A tryptophan set in a surface loop is the landmark of this site on peptide-methionine (R)-S-oxide reductase from Bacteroidota, an enzyme that repairs oxidized methionine. A 92-residue helical minibinder was mutated against it, each candidate being built on the current lead, the best design up to that point. All structures and binding outcomes here came from computational prediction, not from measurement.

Target sequence: MQHWKDIIHLVECGQAPHPDPIVKTKEDWKNILDEQTYRITREGGTEAAGSGSHCSRFEPGIYNCSCCKIPLFDSTTKFESGSGWPSFDKPLEPNSIRYIKDVSYGMVRVEIQCHRCEAHLGHVFPDGPTATGLRYCVNSLSLLKAD

Starting binder: QKYDLNVPPEQREFVEKLVDLFNKSFNGEISYEDGLEEFKKIVREELEKSLSPSVRKRIEKIEKKVEEESEGESEEKKLLRLLYRVLDFLIN

Folding the sequences together gives this model.
Amino acid sequence: MQHWKDIIHLVECGQAPHPDPIVKTKEDWKNILDEQTYRITREGGTEAAGSGSHCSRFEPGIYNCSCCKIPLFDSTTKFESGSGWPSFDKPLEPNSIRYIKDVSYGMVRVEIQCHRCEAHLGHVFPDGPTATGLRYCVNSLSLLKAD
Amino acid sequence: QKYDLNVPPEQREFVEKLVDLFNKSFNGEISYEDGLEEFKKIVREELEKSLSPSVRKRIEKIEKKVEEESEGESEEKKLLRLLYRVLDFLIN
Repeated sequence: MQHWKDIIHLVECGQAPHPDPIVKTKEDWKNILDEQTYRITREGGTEAAGSGSHCSRFEPGIYNCSCCKIPLFDSTTKFESGSGWPSFDKPLEPNSIRYIKDVSYGMVRVEIQCHRCEAHLGHVFPDGPTATGLRYCVNSLSLLKAD
Repeated sequence: QKYDLNVPPEQREFVEKLVDLFNKSFNGEISYEDGLEEFKKIVREELEKSLSPSVRKRIEKIEKKVEEESEGESEEKKLLRLLYRVLDFLIN
């Protein structure tokens, strides 16, 4: 089970490359993704709070990367944080997430990406209420509900 | 401006105060008890000045959820949950 200190260790010491990477150009992604999904996942945008909560609020199942489709989160790890974005307490597989130090806005935060394709997902925080203590705060447009 | 923030101009001072509080708490420059009192003061003052209904409603949802989660837990956990979630909302 990963905790905040394990996430910080990965950020500081680095992660091995994903074993099955996807290499596509920005043009390739623009041809595949709709405009809003491209902006969020490939340009590091953020969807408005509350706008995407409908995507993942009560649907059981697996949420995949909207770009490369690998599984990222299980609905059973989802919880209500009050923040207006989907919140999960852990990924389905630890190696599916890439962690990057983000020092924007005078704070130290940790950006999360799909490890396979580097799609921007959101951020992870040490403010979770469950055993991991973690809150993976994810843009709903970065996720696609698997069938 | 103290930080390079991408927030509405009317919220800039509010966000700067919360970032300052976060950094003081992280650096041990303020106790968690005093930090909670300062958080409450900052939020109260902002609600009296600016009345964006959507921002107010979201902060109230966060406060309610954090209170429920923090029942019987340390003031440290409560303060960290409040600061991380409110700042996450305001900055993003």

In the starting model, binder helix 4 lay across target Phe125, Asp127 and Arg135 and ended beside that tryptophan, Trp85. Helix 3 followed the target loop from Glu80 to Ser83, while helix 1 and the N-terminal loop met target Tyr105 to Met107. Mutated residues are always the binder's, and their partners are the target's.

## Candidate 1: Ile62, Phe89, Asn92

Ile62 to Tyr altered a contact with target Ser83, while Phe89 to Ile and Asn92 to Ile changed residues that met Trp85 and, respectively, Ala49 and Thr46. For this variant, predicted affinity declined sharply. No reliable complex emerged, so any explanation is tentative, but isoleucine may have been a poor substitute for a flat ring beside the tryptophan.

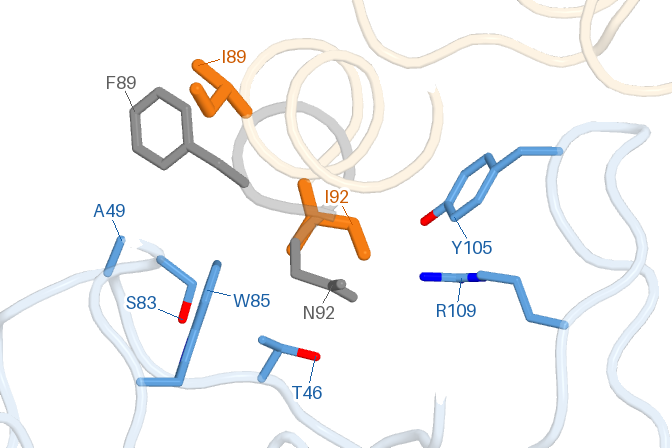
Asn92 to Ile and Phe89 to Ile near target Thr46, Ala49 and Trp85, with old side chains gray, new ones orange and target residues blue. Dashes in these pictures mark polar contacts in a single prediction; the text follows the consensus of the predictions, so the two can differ.

## Candidate 2: Glu69, Arg81, Arg85

Glu69 to Met, Arg81 to Glu and Arg85 to Phe came next. Glu69 had rested on target Pro129 and Arg81 on Asp127, while Arg85 formed a salt bridge with Asp127 and hydrogen bonds to its backbone and that of Ser81. Compared with the current lead, the set produced much looser predicted binding. The binder could not be placed with confidence. Removing both arginines and putting a carboxylate near an aspartate probably turned attraction into repulsion.

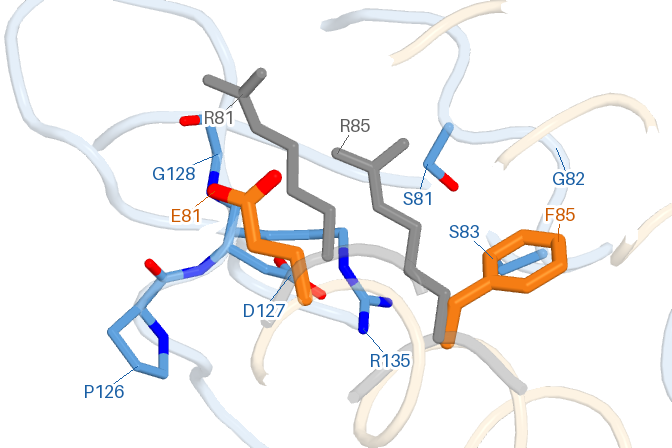
Arg85 to Phe and Arg81 to Glu near target Ser81, Asp127 and Arg135, with the variant overlaid on the earlier pose.

## Candidate 3: Phe22, Arg58, Lys65

Phe22 to Trp enlarged a ring lying on target Met107. Arg58 to Ser shortened a hydrogen-bond partner of the Gly82 backbone, and Lys65 to His replaced a chain running along Glu80 and Ser81. Introduced into the current lead, they caused a large loss in computed binding. Trp22 added contacts with target Pro126 and the Val108 backbone, but Ser58 and His65 lost touch and the binder shifted. The gains on helix 1 apparently could not offset a loosened helix 3.

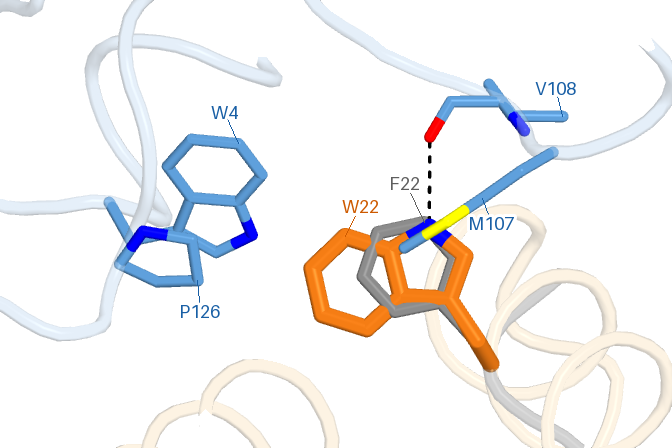
Phe22 to Trp near target Met107, Val108 and Pro126, with the old binder overlaid on the new pose.

## Candidate 4: Leu80, Leu87, Asn92

This candidate combined Leu80 to Arg, Leu87 to Phe and Asn92 to Val. Leu80 had grazed target Asp127, Leu87 had lain against Met107, and Asn92 had met Thr46 and Trp85. Predicted affinity declined. Arg80 stayed peripheral, and Val92 kept Trp85 but lost Thr46. Phe87 extended to Tyr105 while binder Val19 lost Met107, suggesting that the ring disturbed the packing around the methionine.

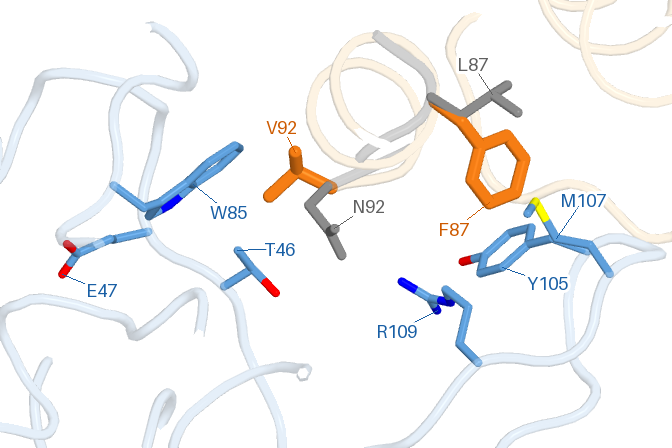
Asn92 to Val and Leu87 to Phe near target Thr46, Trp85, Tyr105 and Met107.

## Candidate 5: Asn23, Lys65, Glu69

Asn23 to Phe removed a hydrogen bond to the target Gly106 backbone, and Lys65 to Glu and Glu69 to Phe changed the neighbors of Glu80 and Pro129. Relative to the current lead, modelled binding was far looser. No dependable pose was found. Phenylalanine cannot replace an amide's hydrogen bond, and Glu65 may have repelled target Glu80.

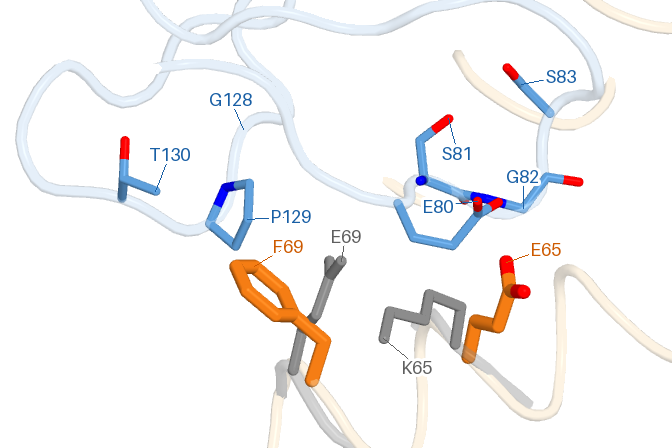
Glu69 to Phe and Lys65 to Glu near target Glu80, Ser81 and Pro129, with the variant overlaid on the earlier pose.

## Candidate 6: Phe26, Phe89, Asn92

Phe26 to Leu affected a residue with no stable target contact, while Phe89 to Tyr and Asn92 to Met changed the pair flanking target Trp85. Together they produced a gain in predicted binding. Tyr89 preserved the ring's contacts with Ala49 and Trp85. Met92 lay against Trp85 and Thr46 and added a hydrogen bond from its backbone to Thr46. A flexible, nonpolar chain plausibly fitted the tryptophan well, though no mutation was tested alone. This candidate became the current lead.

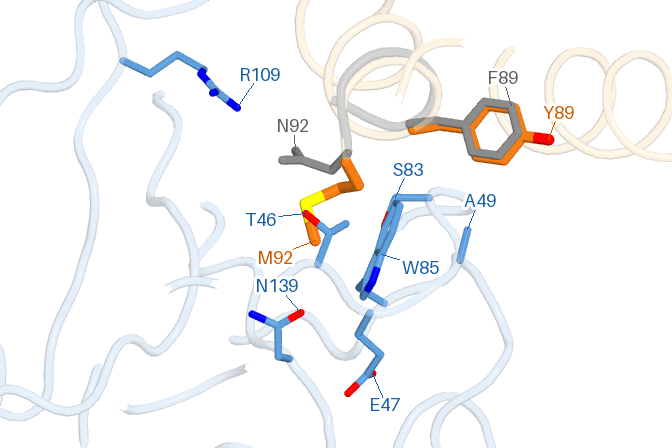
Asn92 to Met and Phe89 to Tyr near target Thr46, Ala49 and Trp85.

## Candidate 7: Leu5, Ile62, Leu87

Leu5 to Val, Ile62 to Phe and Leu87 to Tyr changed residues that had, in turn, brushed target Tyr105, covered Gly82 and Ser83, and met Met107. The variant's computed affinity fell steeply. Val5 and Phe62 kept their partners, and Tyr87 added contact with Arg109 and a hydrogen bond to the Ser104 backbone. However, binder Tyr3 left Tyr105 and Gly106, so the new ring at 87 may have rearranged this corner unfavorably.

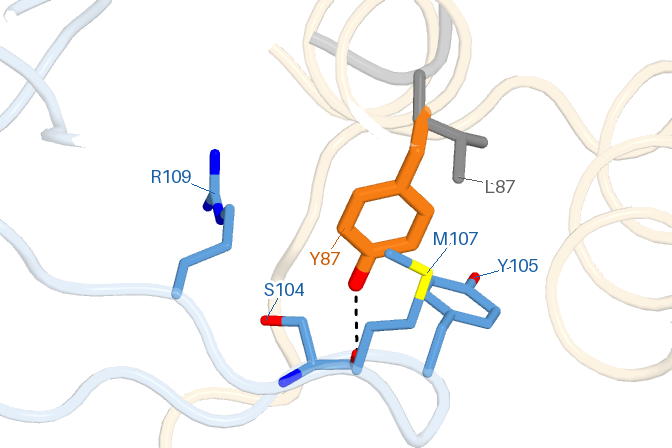
Leu87 to Tyr near target Ser104, Tyr105, Met107 and Arg109.

## Candidate 8: Lys65, Arg85, Tyr89

Lys65 to Arg kept the charge beside target Glu80, Arg85 to Tyr removed the salt bridge to Asp127, and Tyr89 to Thr took the ring off Ala49 and Trp85. Against the current lead, they gave much looser predicted binding. The binder adopted a different pose, with Tyr85 on target Ser83, Arg65 only skimming it, and Thr89 detached. Helix 4 had probably lost both a polar and an aromatic anchor.

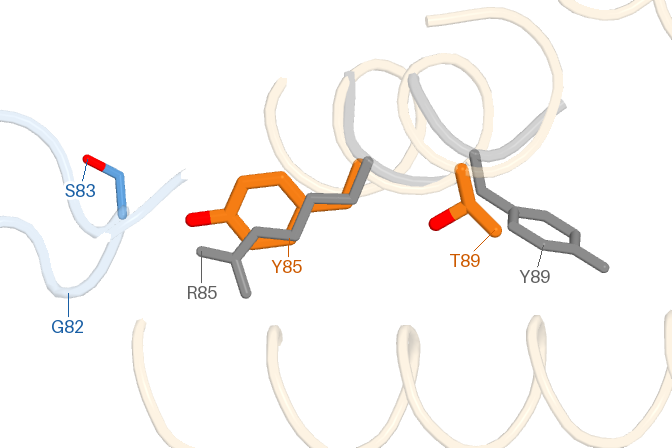
Arg85 to Tyr and Tyr89 to Thr near target Gly82 and Ser83, with the old binder overlaid on the new pose.

## Candidate 9: Lys65, Leu87, Met92

Lys65 to Leu, Leu87 to Glu and Met92 to Phe altered the contacts with target Glu80 and Ser81, with Met107, and with Thr46 and Trp85, respectively. Their introduction brought a large loss in modelled binding. Leu65 retained its partners, but Glu87 hardly reached Met107, and Phe92 gave up Thr46 for Tyr105 and Arg109 while staying on Trp85. A carboxylate was likely a poor partner for the nonpolar methionine.

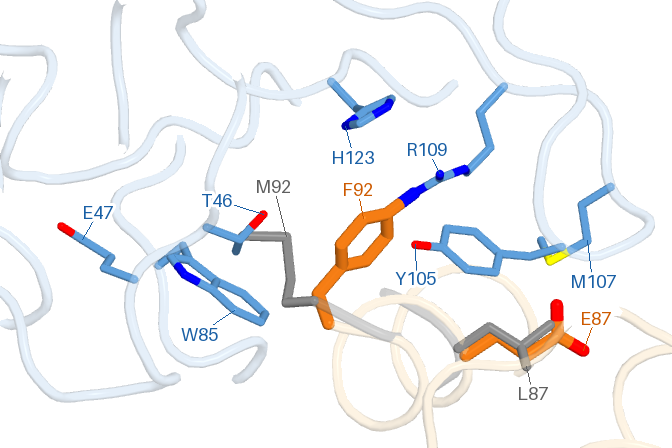
Met92 to Phe and Leu87 to Glu near target Thr46, Trp85, Met107 and Arg109.

## Candidate 10: Phe22, Glu69, Leu87

Phe22 to Glu and Leu87 to Val changed residues covering target Met107, and Glu69 to Tyr changed the neighbor of Pro129. For this variant, predicted affinity dropped heavily. Glu22 formed a salt bridge with Arg109 and Tyr69 a hydrogen bond to the Glu80 backbone, but Val87 left Met107 and binder Asn23 lost its bond to Gly106. New polar contacts seemingly did not repay the thinner hydrophobic cover.

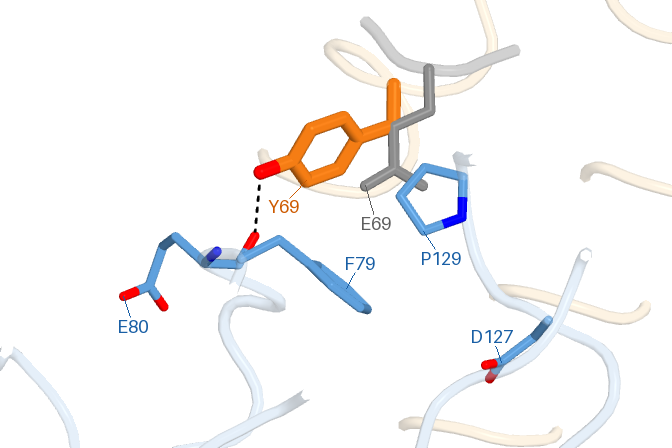
Glu69 to Tyr near target Phe79, Glu80 and Pro129.

## Candidate 11: Leu5, Arg81, Leu87

Leu5 to Phe and Leu87 to Phe enlarged the neighbors of target Tyr105 and Met107. Arg81 to Lys changed a residue that lay on Asp127 and, in the current lead, hydrogen-bonded to the Gly128 backbone. The comparison showed looser predicted binding. Phe5 remained marginal, and Phe87 spread to Tyr105 and Arg109. Lys81 kept Asp127 but lost the hydrogen bond, hinting that arginine offered more than charge, although Phe87 could equally have been responsible.

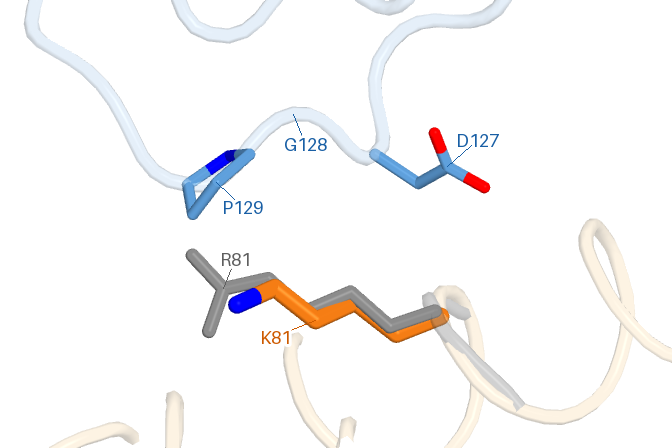
Arg81 to Lys near target Asp127, Gly128 and Pro129.

## Candidate 12: Arg58, Lys65, Asp88

Arg58 to His and Lys65 to Ile changed residues along the target loop from Glu80 to Ser83. Asp88 to Thr replaced one that touched Phe125 and formed a salt bridge with Arg135. In the current lead, they produced essentially no net change in computed binding. His58 still hydrogen-bonded to the Gly82 backbone, Ile65 rested on Ser81, and Thr88 hydrogen-bonded to Arg135. Keeping these partners may explain the tolerance, though gains and losses could have cancelled. The mutations were not carried forward.

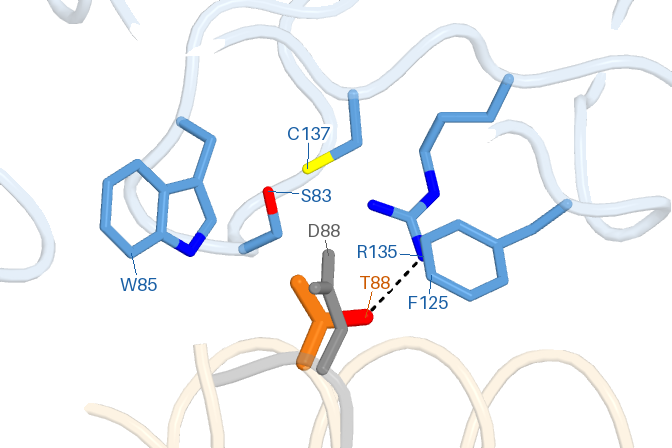
Asp88 to Thr near target Ser83, Phe125 and Arg135.

## Candidate 13: Ile62, Lys65, Glu69

Ile62 to Thr, Lys65 to Ala and Glu69 to Tyr rebuilt the face of helix 3 that met target Glu80 to Ser83 and Pro129. Predicted affinity declined greatly. Thr62 and Ala65 lost the target, Tyr69 moved to Glu80 and Gly82, and the shifted binder broke its Arg58 hydrogen bond. The smaller side chains probably left the loop unsupported.

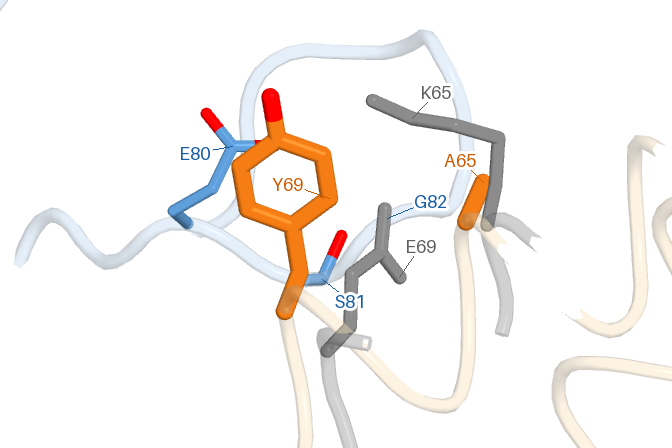
Glu69 to Tyr and Lys65 to Ala near target Glu80, Ser81 and Gly82, with the old binder overlaid on the new pose.

## Candidate 14: Ile62, Glu69, Tyr89

Ile62 to His, Glu69 to Trp and Tyr89 to Met replaced the partners of target Gly82 and Ser83, of Pro129, and of Ala49 and Trp85, respectively. Compared with the current lead, they yielded far looser modelled binding. The pose shifted, Trp69 settled on Glu80 and Gly82, and His62 and Met89 made no lasting contact. As in candidate 13, a ring at 69 may have pulled helix 3 out of register.

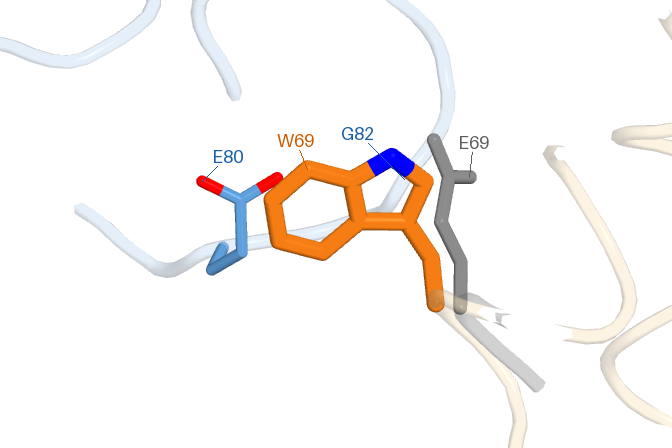
Glu69 to Trp near target Glu80 and Gly82, with the old binder overlaid on the new pose.

## Candidate 15: Tyr3, Lys61, Leu87

Tyr3 to Met removed a ring from target Tyr105 and Gly106, Lys61 to Tyr changed a residue just grazing Gly82, and Leu87 to Asn put an amide beside Met107. Introducing them led to a loss in predicted binding. Met3 held only Tyr105, Tyr61 lay on Glu80 and Gly82, and Asn87 still touched Met107. Weaker nonpolar packing at 3 and 87 may have outweighed the added contact.

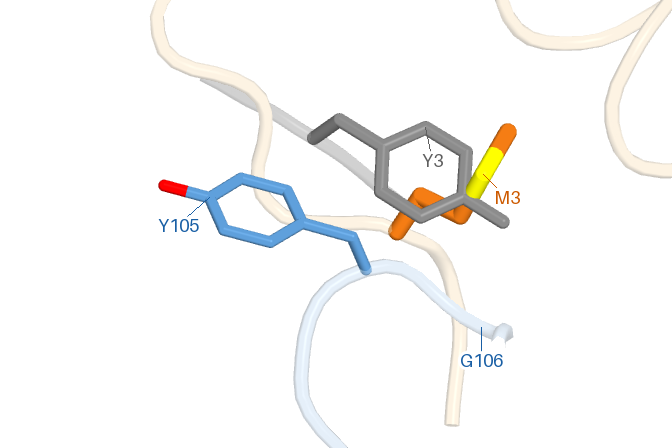
Tyr3 to Met near target Tyr105 and Gly106.

## Candidate 16: Tyr3, Val19, Arg58

Tyr3 to His, Val19 to Ala and Arg58 to Lys altered the contacts with target Tyr105 and Gly106, with Met107, and with the Gly82 backbone. Expected affinity for this variant fell sharply. His3 came away from the target, Ala19 only brushed Tyr105, and Lys58 skimmed its loop without the hydrogen bond. Both flanks of the interface seem to have weakened at once.

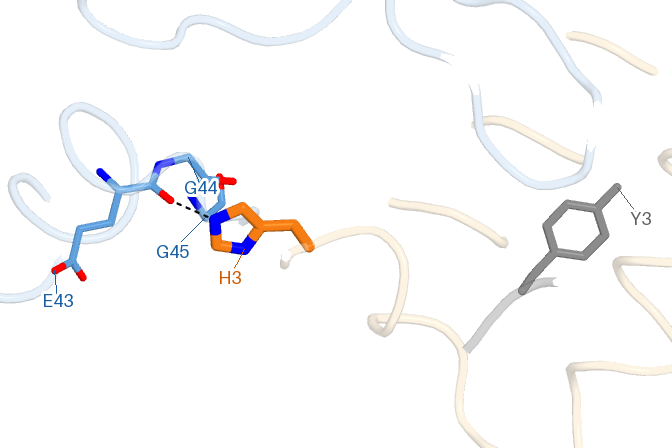
Tyr3 to His with target Glu43, Gly44 and Gly45, and the old binder overlaid on the new pose.

## Candidate 17: Gln1, Leu47, Lys65

Gln1 to Ser and Leu47 to Phe changed residues without stable target contacts, and Lys65 to Ile changed the chain along target Glu80 and Ser81. Compared with the current lead, they produced tighter predicted binding. Ile65 kept both partners, and binder Lys61 formed a salt bridge with Glu80. Isoleucine may have offered firmer packing while Lys61 supplied the charge. Since Ile65 also appeared in the neutral candidate 12, the other mutations may have contributed indirectly. This candidate became the current lead.

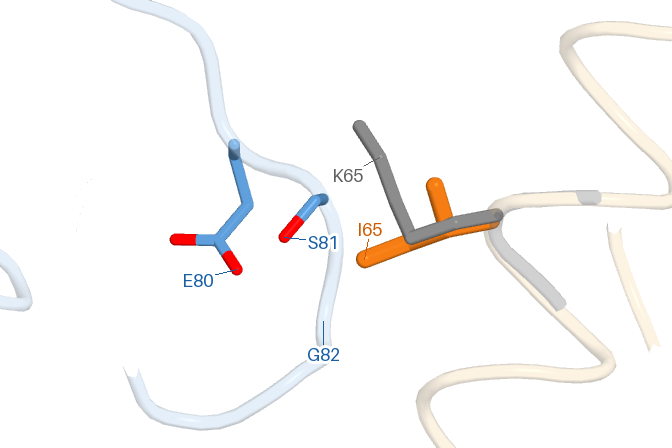
Lys65 to Ile near target Glu80, Ser81 and Gly82.

## The resulting design

Candidate 17 was the best overall, with a confidently modelled interface and far better predicted binding than the start. It carried Phe26 to Leu, Phe89 to Tyr and Asn92 to Met from candidate 6, plus Gln1 to Ser, Leu47 to Phe and Lys65 to Ile.

Final binder: SKYDLNVPPEQREFVEKLVDLFNKSLNGEISYEDGLEEFKKIVREEFEKSLSPSVRKRIEKIEKIVEEESEGESEEKKLLRLLYRVLDYLIM

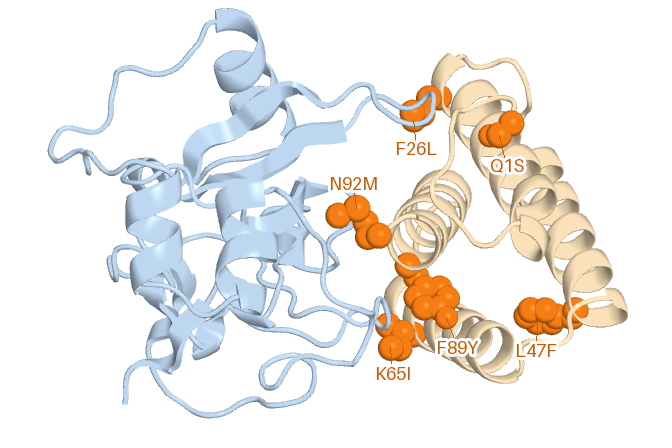
The final complex, with the target pale blue, the binder pale orange and side chains that differ from the start as orange spheres.

## What the target wants

Because mutations came in groups, these preferences are inferences. At the center, the predictions favored arginines at binder positions 81 and 85, facing target Asp127 and nearby backbone, with Tyr84 on target Phe125 and Pro126. Position 88 suited a polar partner for target Arg135, either aspartate or threonine. Near target Ala49, Thr46 and Trp85, they favored an aromatic ring at 89 and methionine at 92.

Around target Met107, the predictions favored nonpolar cover from binder Val19, Phe22, Leu87 and Ile91, with Tyr3 on target Tyr105 and Asn23 bonded to the Gly106 backbone. On helix 3, they favored isoleucines at 62 and 65, lysine at 61 for target Glu80, and arginine or histidine at 58 to reach the Gly82 backbone.

The predictions disfavored candidates that replaced Leu87 or Ile62, put large nonpolar or aromatic residues in place of Glu69, or brought acids near target Asp127 or Glu80. New contacts generally did not compensate for losing established ones.